Binder variants against a bacterial phage head-tail joining protein

The target, a phage head-tail joining protein: MNCTNAMSRMNKRVTLQSLTQTEDGQGGFTDSWGNVASTWAEIMPMKGYERMQAMQLQTPLTHKVMIRYRAGVTNAMRLLYGERVLHIKEVINENEEGRFLRLLCVEKNPVS

The starting design, an 89-residue minibinder: HLSKKERKRQRLRYMRQLRRLLKRVKRASRIYDRLFDRLQRIYNNNKGRMSKRQKRRLKRAERIAEKISMILMLWSFTIIEELAELAAQ

Co-folded model of the target and the binder:
């Protein structure tokens, strides 16, 4: 049943990270990712028509993620799910009660 | 074998039941959402006076409340999708 399938997907724990740049002592910068918060998420792969529409943005989106609303989430952030990294490309605050964020993400694929 | 009229009547009755369920699920989700917020405020206001064990227990409760709220809200989206599918028949 549809509700059972949706409930089984709600067990993902993700860590929201923001990018920090620090000087490397040689006139450049190194990027480091700092933890902002951990939260529950639904992670769904994009399929078919959705992926074709996303390619028009020149950023091939791979996943839709839903998390509880949190101020300050931006497209400069990423999500960690275990060893998997989902880079946030778009933040949508489109529920009537302002309780959820939909995050459109790109998972970096390994070279193979 | 149900007539076309009888099948429509059953569908409409089922849709009414789903709308009642939706209202209850959304209400429950808001209750746990507020519980999560309250637990988070208690933690933030008192963490300097809490033992390591107390902090761990409160954050666990906070995480559970968050999960329940999320599950209920996503269930509500599933109910909305089913209502939309039934309405298209």
């Amino acid at each position: 049943m549809n509700c059972t399938n949706a409930m089984s997907r709600m067990n993902k724990r993700v860590t929201l990270q923001s990018l920090t740049q620090t000087e490397d002592g040689q006139g450049g910068f190194t990027d480091s990712w700092g933890n902002v918060a951990s939260t529950w998420a639904e992670i769904m792969p994009m399929k078919g028509y959705e992926r074709m529409q996303a390619m028009q943005l020149q950023t091939p989106l791979t996943h839709k993620v839903m998390i509880r609303y949190r101020a300050g989430v931006t497209n400069a952030m990423r999500l960690l799910y275990g060893e998997r990294v989902l880079h946030i490309k778009e933040v949508i605050n489109e529920n009537e009660e302002g309780r959820f964020l939909r995050l459109l993400c790109v998972e970096k694929n390994p070279v193979s | 074998h149900l007539s076309k009229k009888e099948r429509k009547r059953q569908r409409l009755r089922y849709m009414r039941q789903l709308r009642r369920l939706l209202k209850r699920v959304k209400r429950a989700s808001r209750i746990y959402d507020r519980l999560f917020d309250r637990l988070q405020r208690i933690y933030n206001n008192n963490k300097g006076r809490m033992s390591k064990r107390q902090k761990r227990r409160l954050k666990r409760a906070e995480r559970i409340a968050e999960k329940i709220s999320m599950i209920l809200m996503l269930w509500s989206f599933t109910i909305i999708e089913e209502l939309a599918e039934l309405a298209a028949q």

The binder met the site with two helices. Helix 1 faced the target's charged Arg68, Glu97 and Arg99. Helix 2 lay across a largely nonpolar surface formed by the target's Met7, Met10, Trp40, Met66 and Phe100, and also reached its Cys3, Arg13 and Thr39. All structures and binding effects described here were computed, and none is an experimental finding. Each candidate was built on the best design so far, called the template.

1. Arg63Gln/Lys67His changed two helix 2 residues: Arg63 lay against the target's Arg13 and made a backbone hydrogen bond to its Trp40, on which Lys67 rested. Against the target, the pair made for a better predicted binder and entered the template. Gln63 kept both contacts, while His67 added a hydrogen bond to the backbone of target Met10. That bond or relief of the repulsion between arginines may have helped.

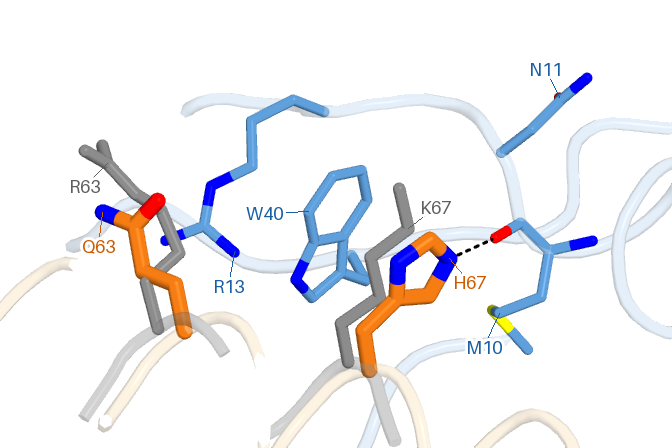
Arg63Gln/Lys67His, with old side chains in gray, new ones in orange, and target Met10, Asn11, Arg13 and Trp40 in blue. Dashes in these pictures mark polar contacts in a single prediction; the text follows the consensus of the predictions, so the two can differ.

2. Glu66Trp replaced a glutamate that formed a salt bridge with the target's Arg13, hydrogen-bonded to its Thr39 and leaned on its Trp40. It seemed that the replacement left predicted affinity far lower. No reliable binding pose emerged, probably because a bulky indole cannot supply the charge and hydrogen bonding of a carboxylate.

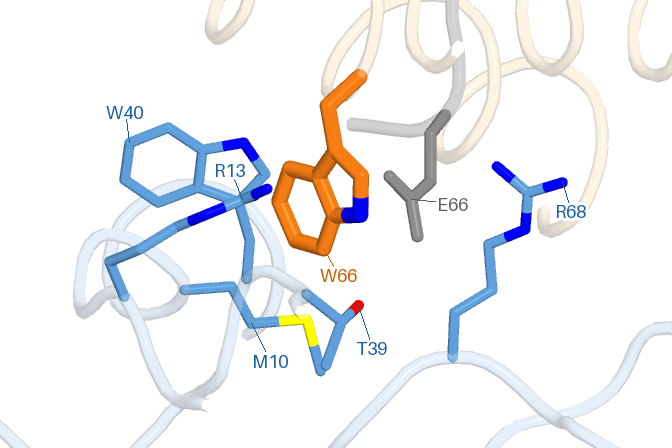
Glu66Trp beside target Met10, Arg13, Thr39, Trp40 and Arg68.

3. Met70Leu altered a side chain nestled among the target's Met10, Trp40, Ile67, Arg68 and Phe100. The variant was predicted to bind worse. Leu70 kept these neighbours except Ile67, and the binder's Arg30 came close to the like-charged target Arg99. Branched leucine may have fitted this space less comfortably than flexible methionine.

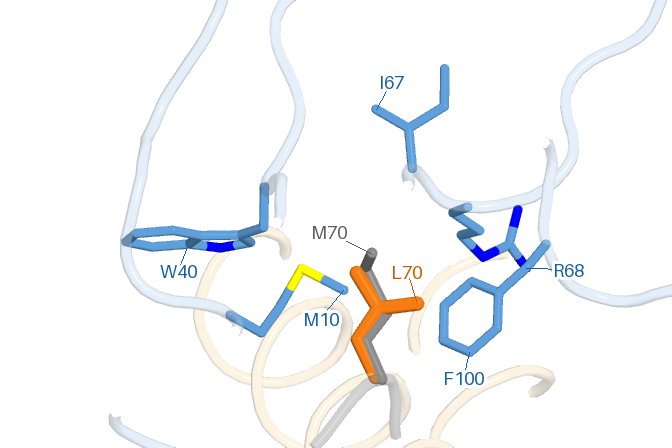
Met70Leu among target Met10, Trp40, Ile67, Arg68 and Phe100.

4. Ser29Thr/Glu66Asp changed the serine hydrogen-bonded to target Arg99 and the glutamate that engaged target Arg13 and Thr39. According to the prediction, this candidate bound far worse than the template. Its placement was uncertain. Both replacements preserve the functional group, so aspartate's shorter reach or threonine's added methyl could have been responsible.

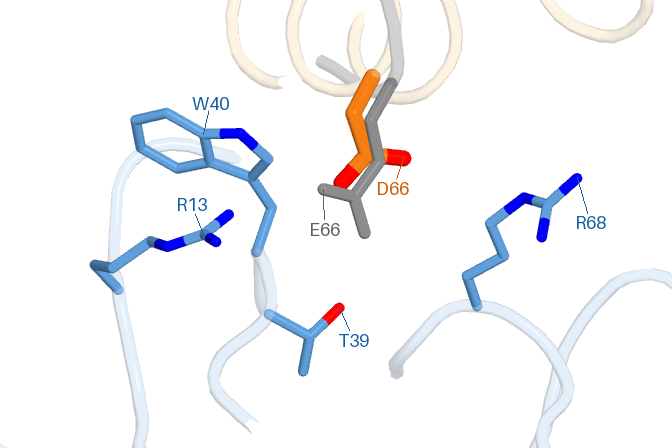
Glu66Asp, overlaid on the template's pose, with target Arg13, Thr39, Trp40 and Arg68.

5. Asp33Gln/Trp75Phe replaced an aspartate that bridged the target's Arg68 and Arg99, and a tryptophan that lay on its Asn2 and Cys3 while hydrogen-bonding to its Met1 backbone. With these replacements, affinity was expected to decrease sharply. The complex could not be modelled reliably. Glutamine lacks the charge and phenylalanine the ring NH, and either loss may have mattered.

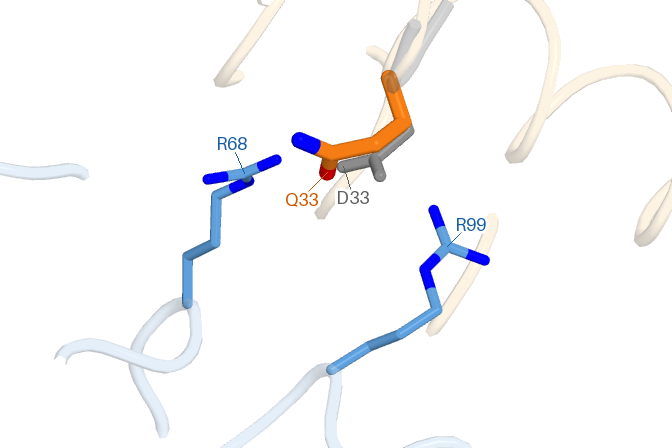
Asp33Gln, superimposed on the template's pose, with target Arg68 and Arg99.

6. Trp75Met changed only that tryptophan, which sat against the target's N-terminus. It made for a worse predicted binder, with no dependable pose. Methionine is also hydrophobic, so the position appeared to need something more, perhaps the broad ring or its hydrogen bond donor.

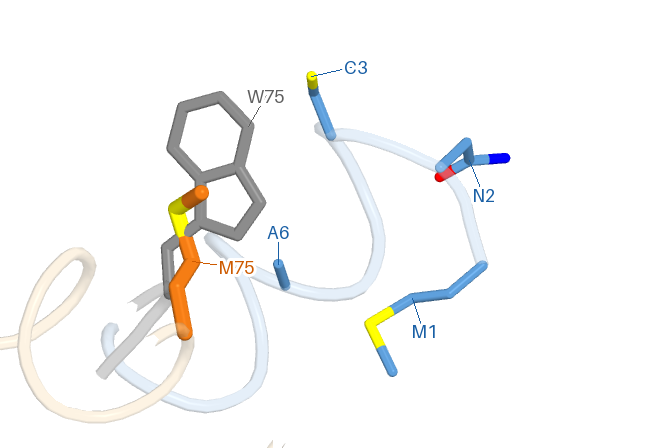
Trp75Met near target Met1, Asn2, Cys3 and Ala6.

7. Met73Tyr put an aromatic ring where methionine touched the target's Arg99 and Phe100. This appeared to leave computed affinity much lower. The binder could not be placed with confidence, and one possible reason is that a large, rigid ring had too little room between the two proteins.

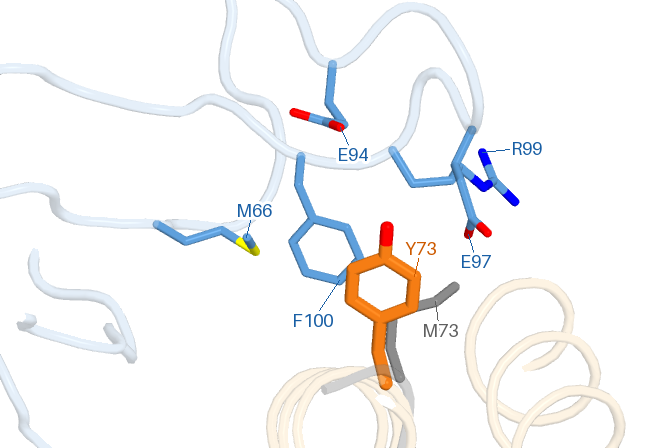
Met73Tyr with target Met66, Glu94, Glu97, Arg99 and Phe100.

8. Arg30Glu reversed the charge of a helix 1 residue that only grazed the target's Glu97 and Arg99. The variant was modelled as binding far worse, and its pose was unresolved. Such faint contacts do not explain so large an effect, although repulsion from target Glu97 is conceivable.

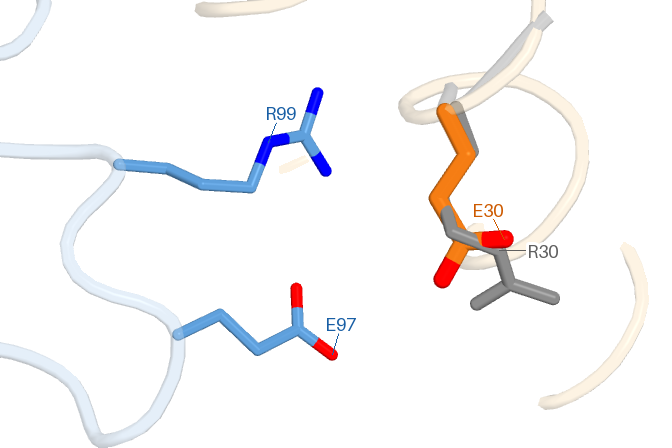
Arg30Glu, laid onto the template's pose, with target Glu97 and Arg99.

9. Gln63Ser/Thr78Asp changed the glutamine beside the target's Arg13 and Trp40 and a threonine touching its Met1. According to the prediction, the candidate bound far better than the template, which it replaced. Ser63 hydrogen-bonded to target Arg13 and Trp40, and Asp78 formed a salt bridge with target Arg9. Polar anchors at both ends of the nonpolar patch plausibly helped, though their separate shares were unknown.

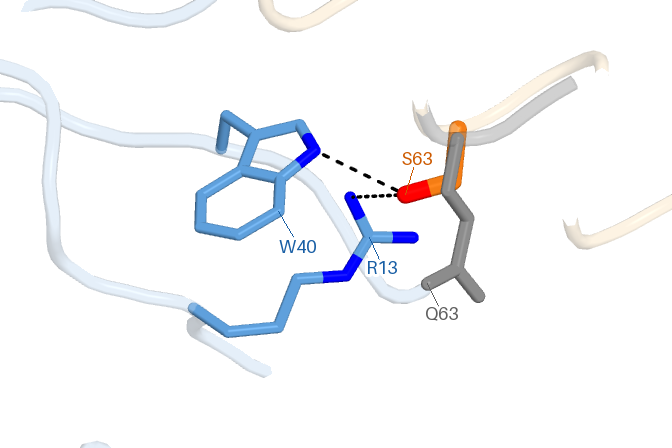
Gln63Ser beside target Arg13 and Trp40.

10. His67Val removed the histidine that rested on the target's Met10 and Trp40 and hydrogen-bonded to the Met10 backbone. With this replacement, affinity was predicted to drop steeply. No trustworthy pose remained. Valine cannot make that bond and is a poor helix former, either of which could have contributed.

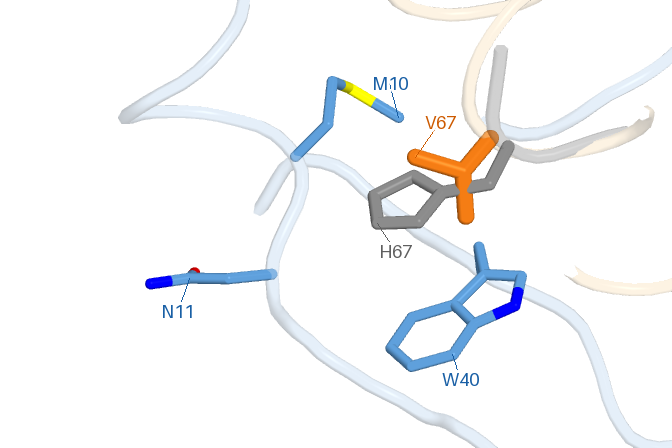
His67Val with target Met10, Asn11 and Trp40.

11. Leu18Phe/Lys26Asn altered helix 1, where the leucine touched target Met1 and the lysine had no lasting partner in this template. Against the target, the pair made for a much worse binder in the prediction. Its position was uncertain, and the earlier contacts offered little explanation. Phenylalanine's bulk and asparagine's low helix propensity were both possible causes.

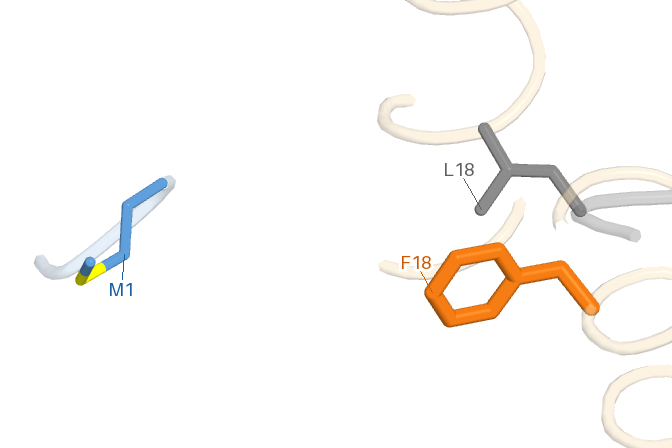
Leu18Phe next to target Met1.

12. Lys26Met/Met73Glu replaced the same lysine along with the methionine lying against target Arg99 and Phe100. It seemed that this left modelled affinity far lower. No convincing arrangement was found. A charge beside the target's phenyl ring may have been costly, but the loss of the lysine could not be excluded as a cause.

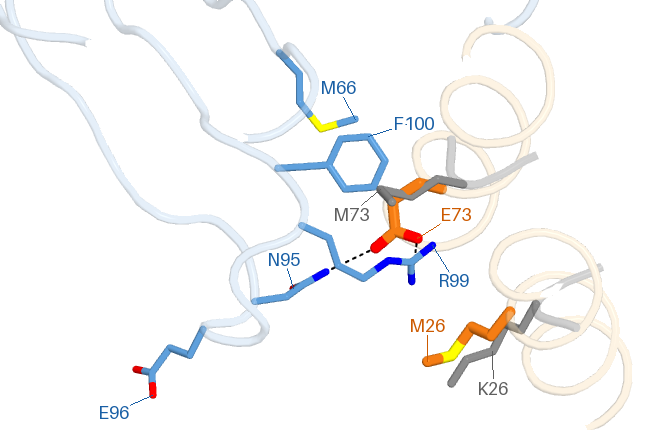
Lys26Met/Met73Glu with target Met66, Asn95, Glu96, Arg99 and Phe100.

13. Trp75Phe/Ser76Ala changed the tryptophan, which now covered target Met1, Asn2 and Cys3 and hydrogen-bonded to the Asn2 backbone, and a serine without a stable target contact. The variant was predicted to bind far worse and had no well-defined pose. Loss of the indole seemed the likelier reason, although this candidate did not isolate it.

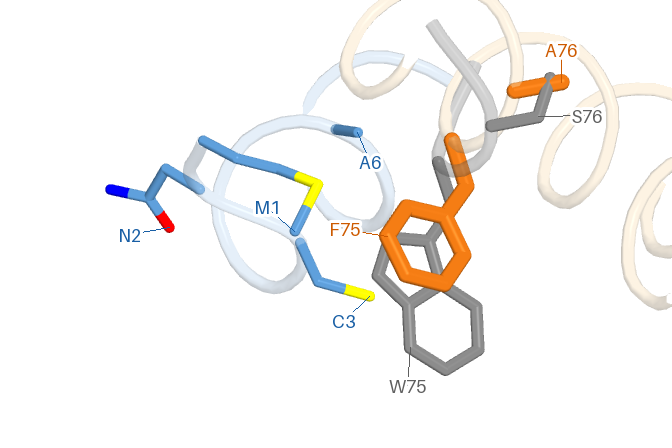
Trp75Phe/Ser76Ala near target Met1, Asn2, Cys3 and Ala6.

14. Tyr14Gln replaced a helix 1 tyrosine that just brushed target Met1. According to the prediction, the variant bound about as well as the template, which was retained. Gln14 made no persistent contact, while the binder's Arg30 gained a salt bridge with target Glu97. The tyrosine ring probably contributed little at this edge of the interface.

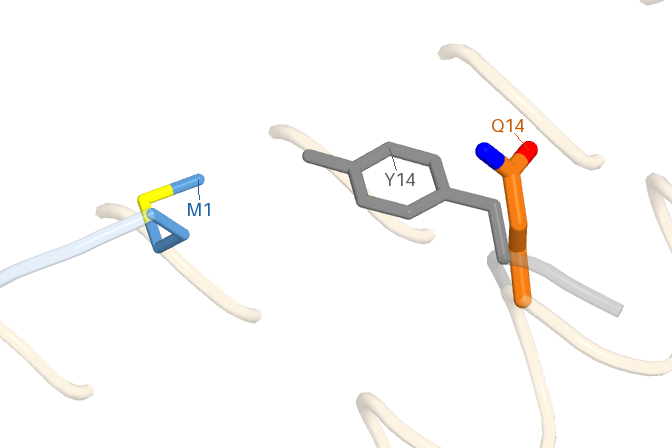
Tyr14Gln with target Met1.

15. Ser29Tyr/His67Ile exchanged residues that hydrogen-bonded to target Arg99 and to the backbone of target Met10, respectively. With both replaced, affinity was expected to fall greatly. The binding mode was unclear. Isoleucine, like valine before it, could not make histidine's bond, and tyrosine may have crowded the space that serine had occupied.

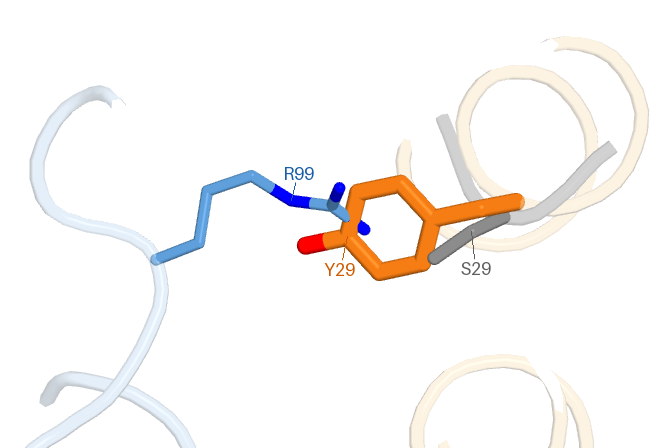
Ser29Tyr, overlaid on the template's pose, with target Arg99.

16. Ile71Phe enlarged a side chain seated against the target's helical Ala6 and Met7 and the nearby Met10. It made for a far worse predicted binder. No reliable pose was obtained. Since both side chains are nonpolar, the likely difficulty was fitting a larger, flat ring against the target helix.

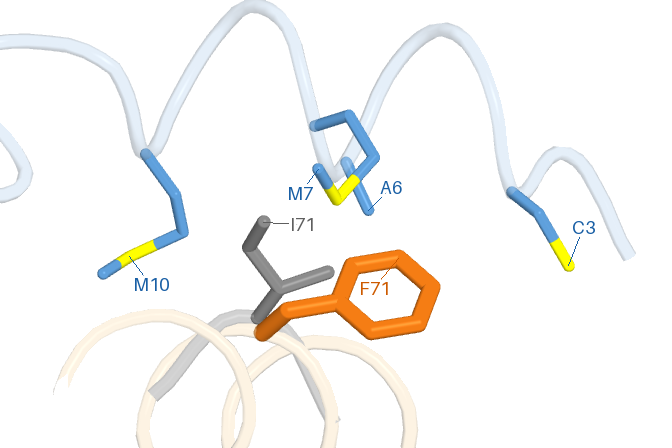
Ile71Phe among target Cys3, Ala6, Met7 and Met10.

17. Ser29Phe/Trp75Met replaced the serine bonded to target Arg99 and the tryptophan at the target's N-terminus. The pair appeared to leave predicted affinity much lower. Phe29 reached target Phe100, but Met75 found no steady partner. The binder's Asp37, His67 and Ser69 also lost their polar links to target Arg68, Met10 and Arg99, respectively, suggesting a disturbance across the interface that new packing could not offset.

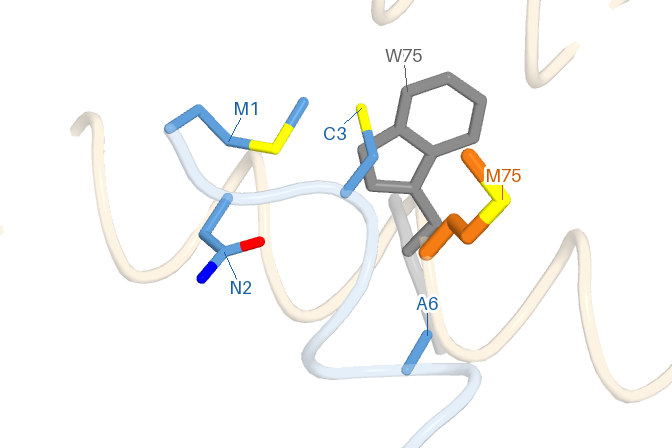
Trp75Met with target Met1, Asn2, Cys3 and Ala6.

18. Met73Leu changed the methionine that contacted target Arg99 and Phe100. The variant was predicted to bind better and became the template. Leu73 touched only Phe100, while the binder's Ser29 lost its backbone bond to target Arg99 and its Met70 left target Ile67. These losses do not explain the gain. Compact, nonpolar leucine may simply have needed less ordering than methionine and less room than tyrosine.

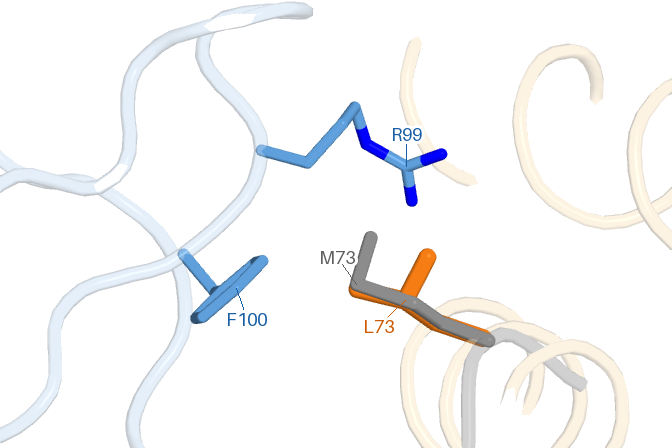
Met73Leu beside target Arg99 and Phe100.

19. Lys26Asn/Trp75Ser replaced the lysine, which in this template formed a salt bridge with target Glu97, and the tryptophan lying over target Met1 to Cys3. According to the prediction, the candidate bound far worse than the template. Neither new residue held a contact, the binder shifted, and its Leu18 and Ile71 parted from target Met1 and Met10, respectively. Losing one or both anchors probably let it slip.

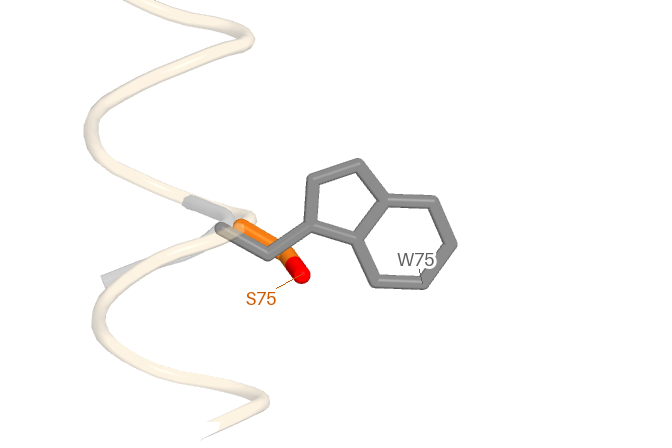
Trp75Ser, with the template laid onto the new pose and no target residue near enough to draw.

The best design overall was candidate 18: HLSKKERKRQRLRYMRQLRRLLKRVKRASRIYDRLFDRLQRIYNNNKGRMSKRQKRRLKRAESIAEHISMILLLWSFDIIEELAELAAQ

Relative to the start it carried Arg63Ser/Lys67His/Met73Leu/Thr78Asp. It was predicted to bind far better than the starting design, and its interface was modelled with confidence.

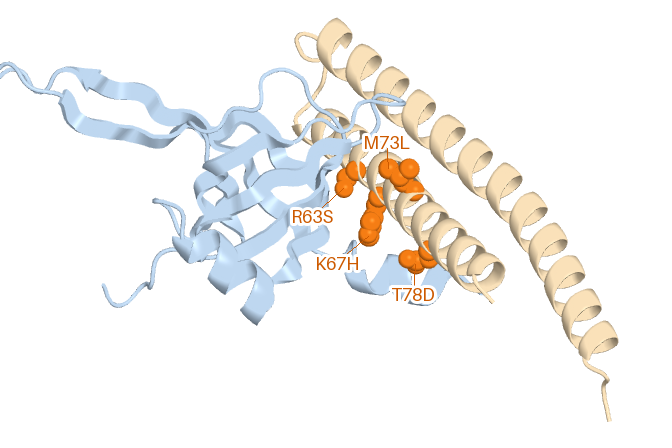
The whole final complex, with the target in pale blue, the binder in pale orange and the side chains that differ from the start as orange spheres.

The predictions favored a closely fitted nonpolar face on helix 2. The binder's Met70, Ile71, Leu73, Leu74 and Phe77 covered the target's Ala6, Met7, Met10, Met66 and Phe100. Shape appeared to matter at each position tested: methionine was preferred to leucine at 70, whereas the reverse held at 73. At the target's N-terminus, every candidate lacking the binder's Trp75 fared worse.

Around this core, the predictions favored acidic side chains facing the target's arginines: Asp33 and Asp37 at Arg68, Asp33 also at Arg99, Glu66 at Arg13 and Asp78 at Arg9. The binder's Lys26 paired with target Glu97, and its Ser29, Ser63, His67 and Ser69 supplied hydrogen bonds. Several of these residues were changed only in pairs or never, so their individual worth remained uncertain.

On the binder, the predictions argued against aromatic replacements at 66, 71 and 73, an acid at 30, and branched aliphatic residues at 67. Less directly, they also disfavored a charge at 73 and a positive side chain at 63, next to the target's Arg13.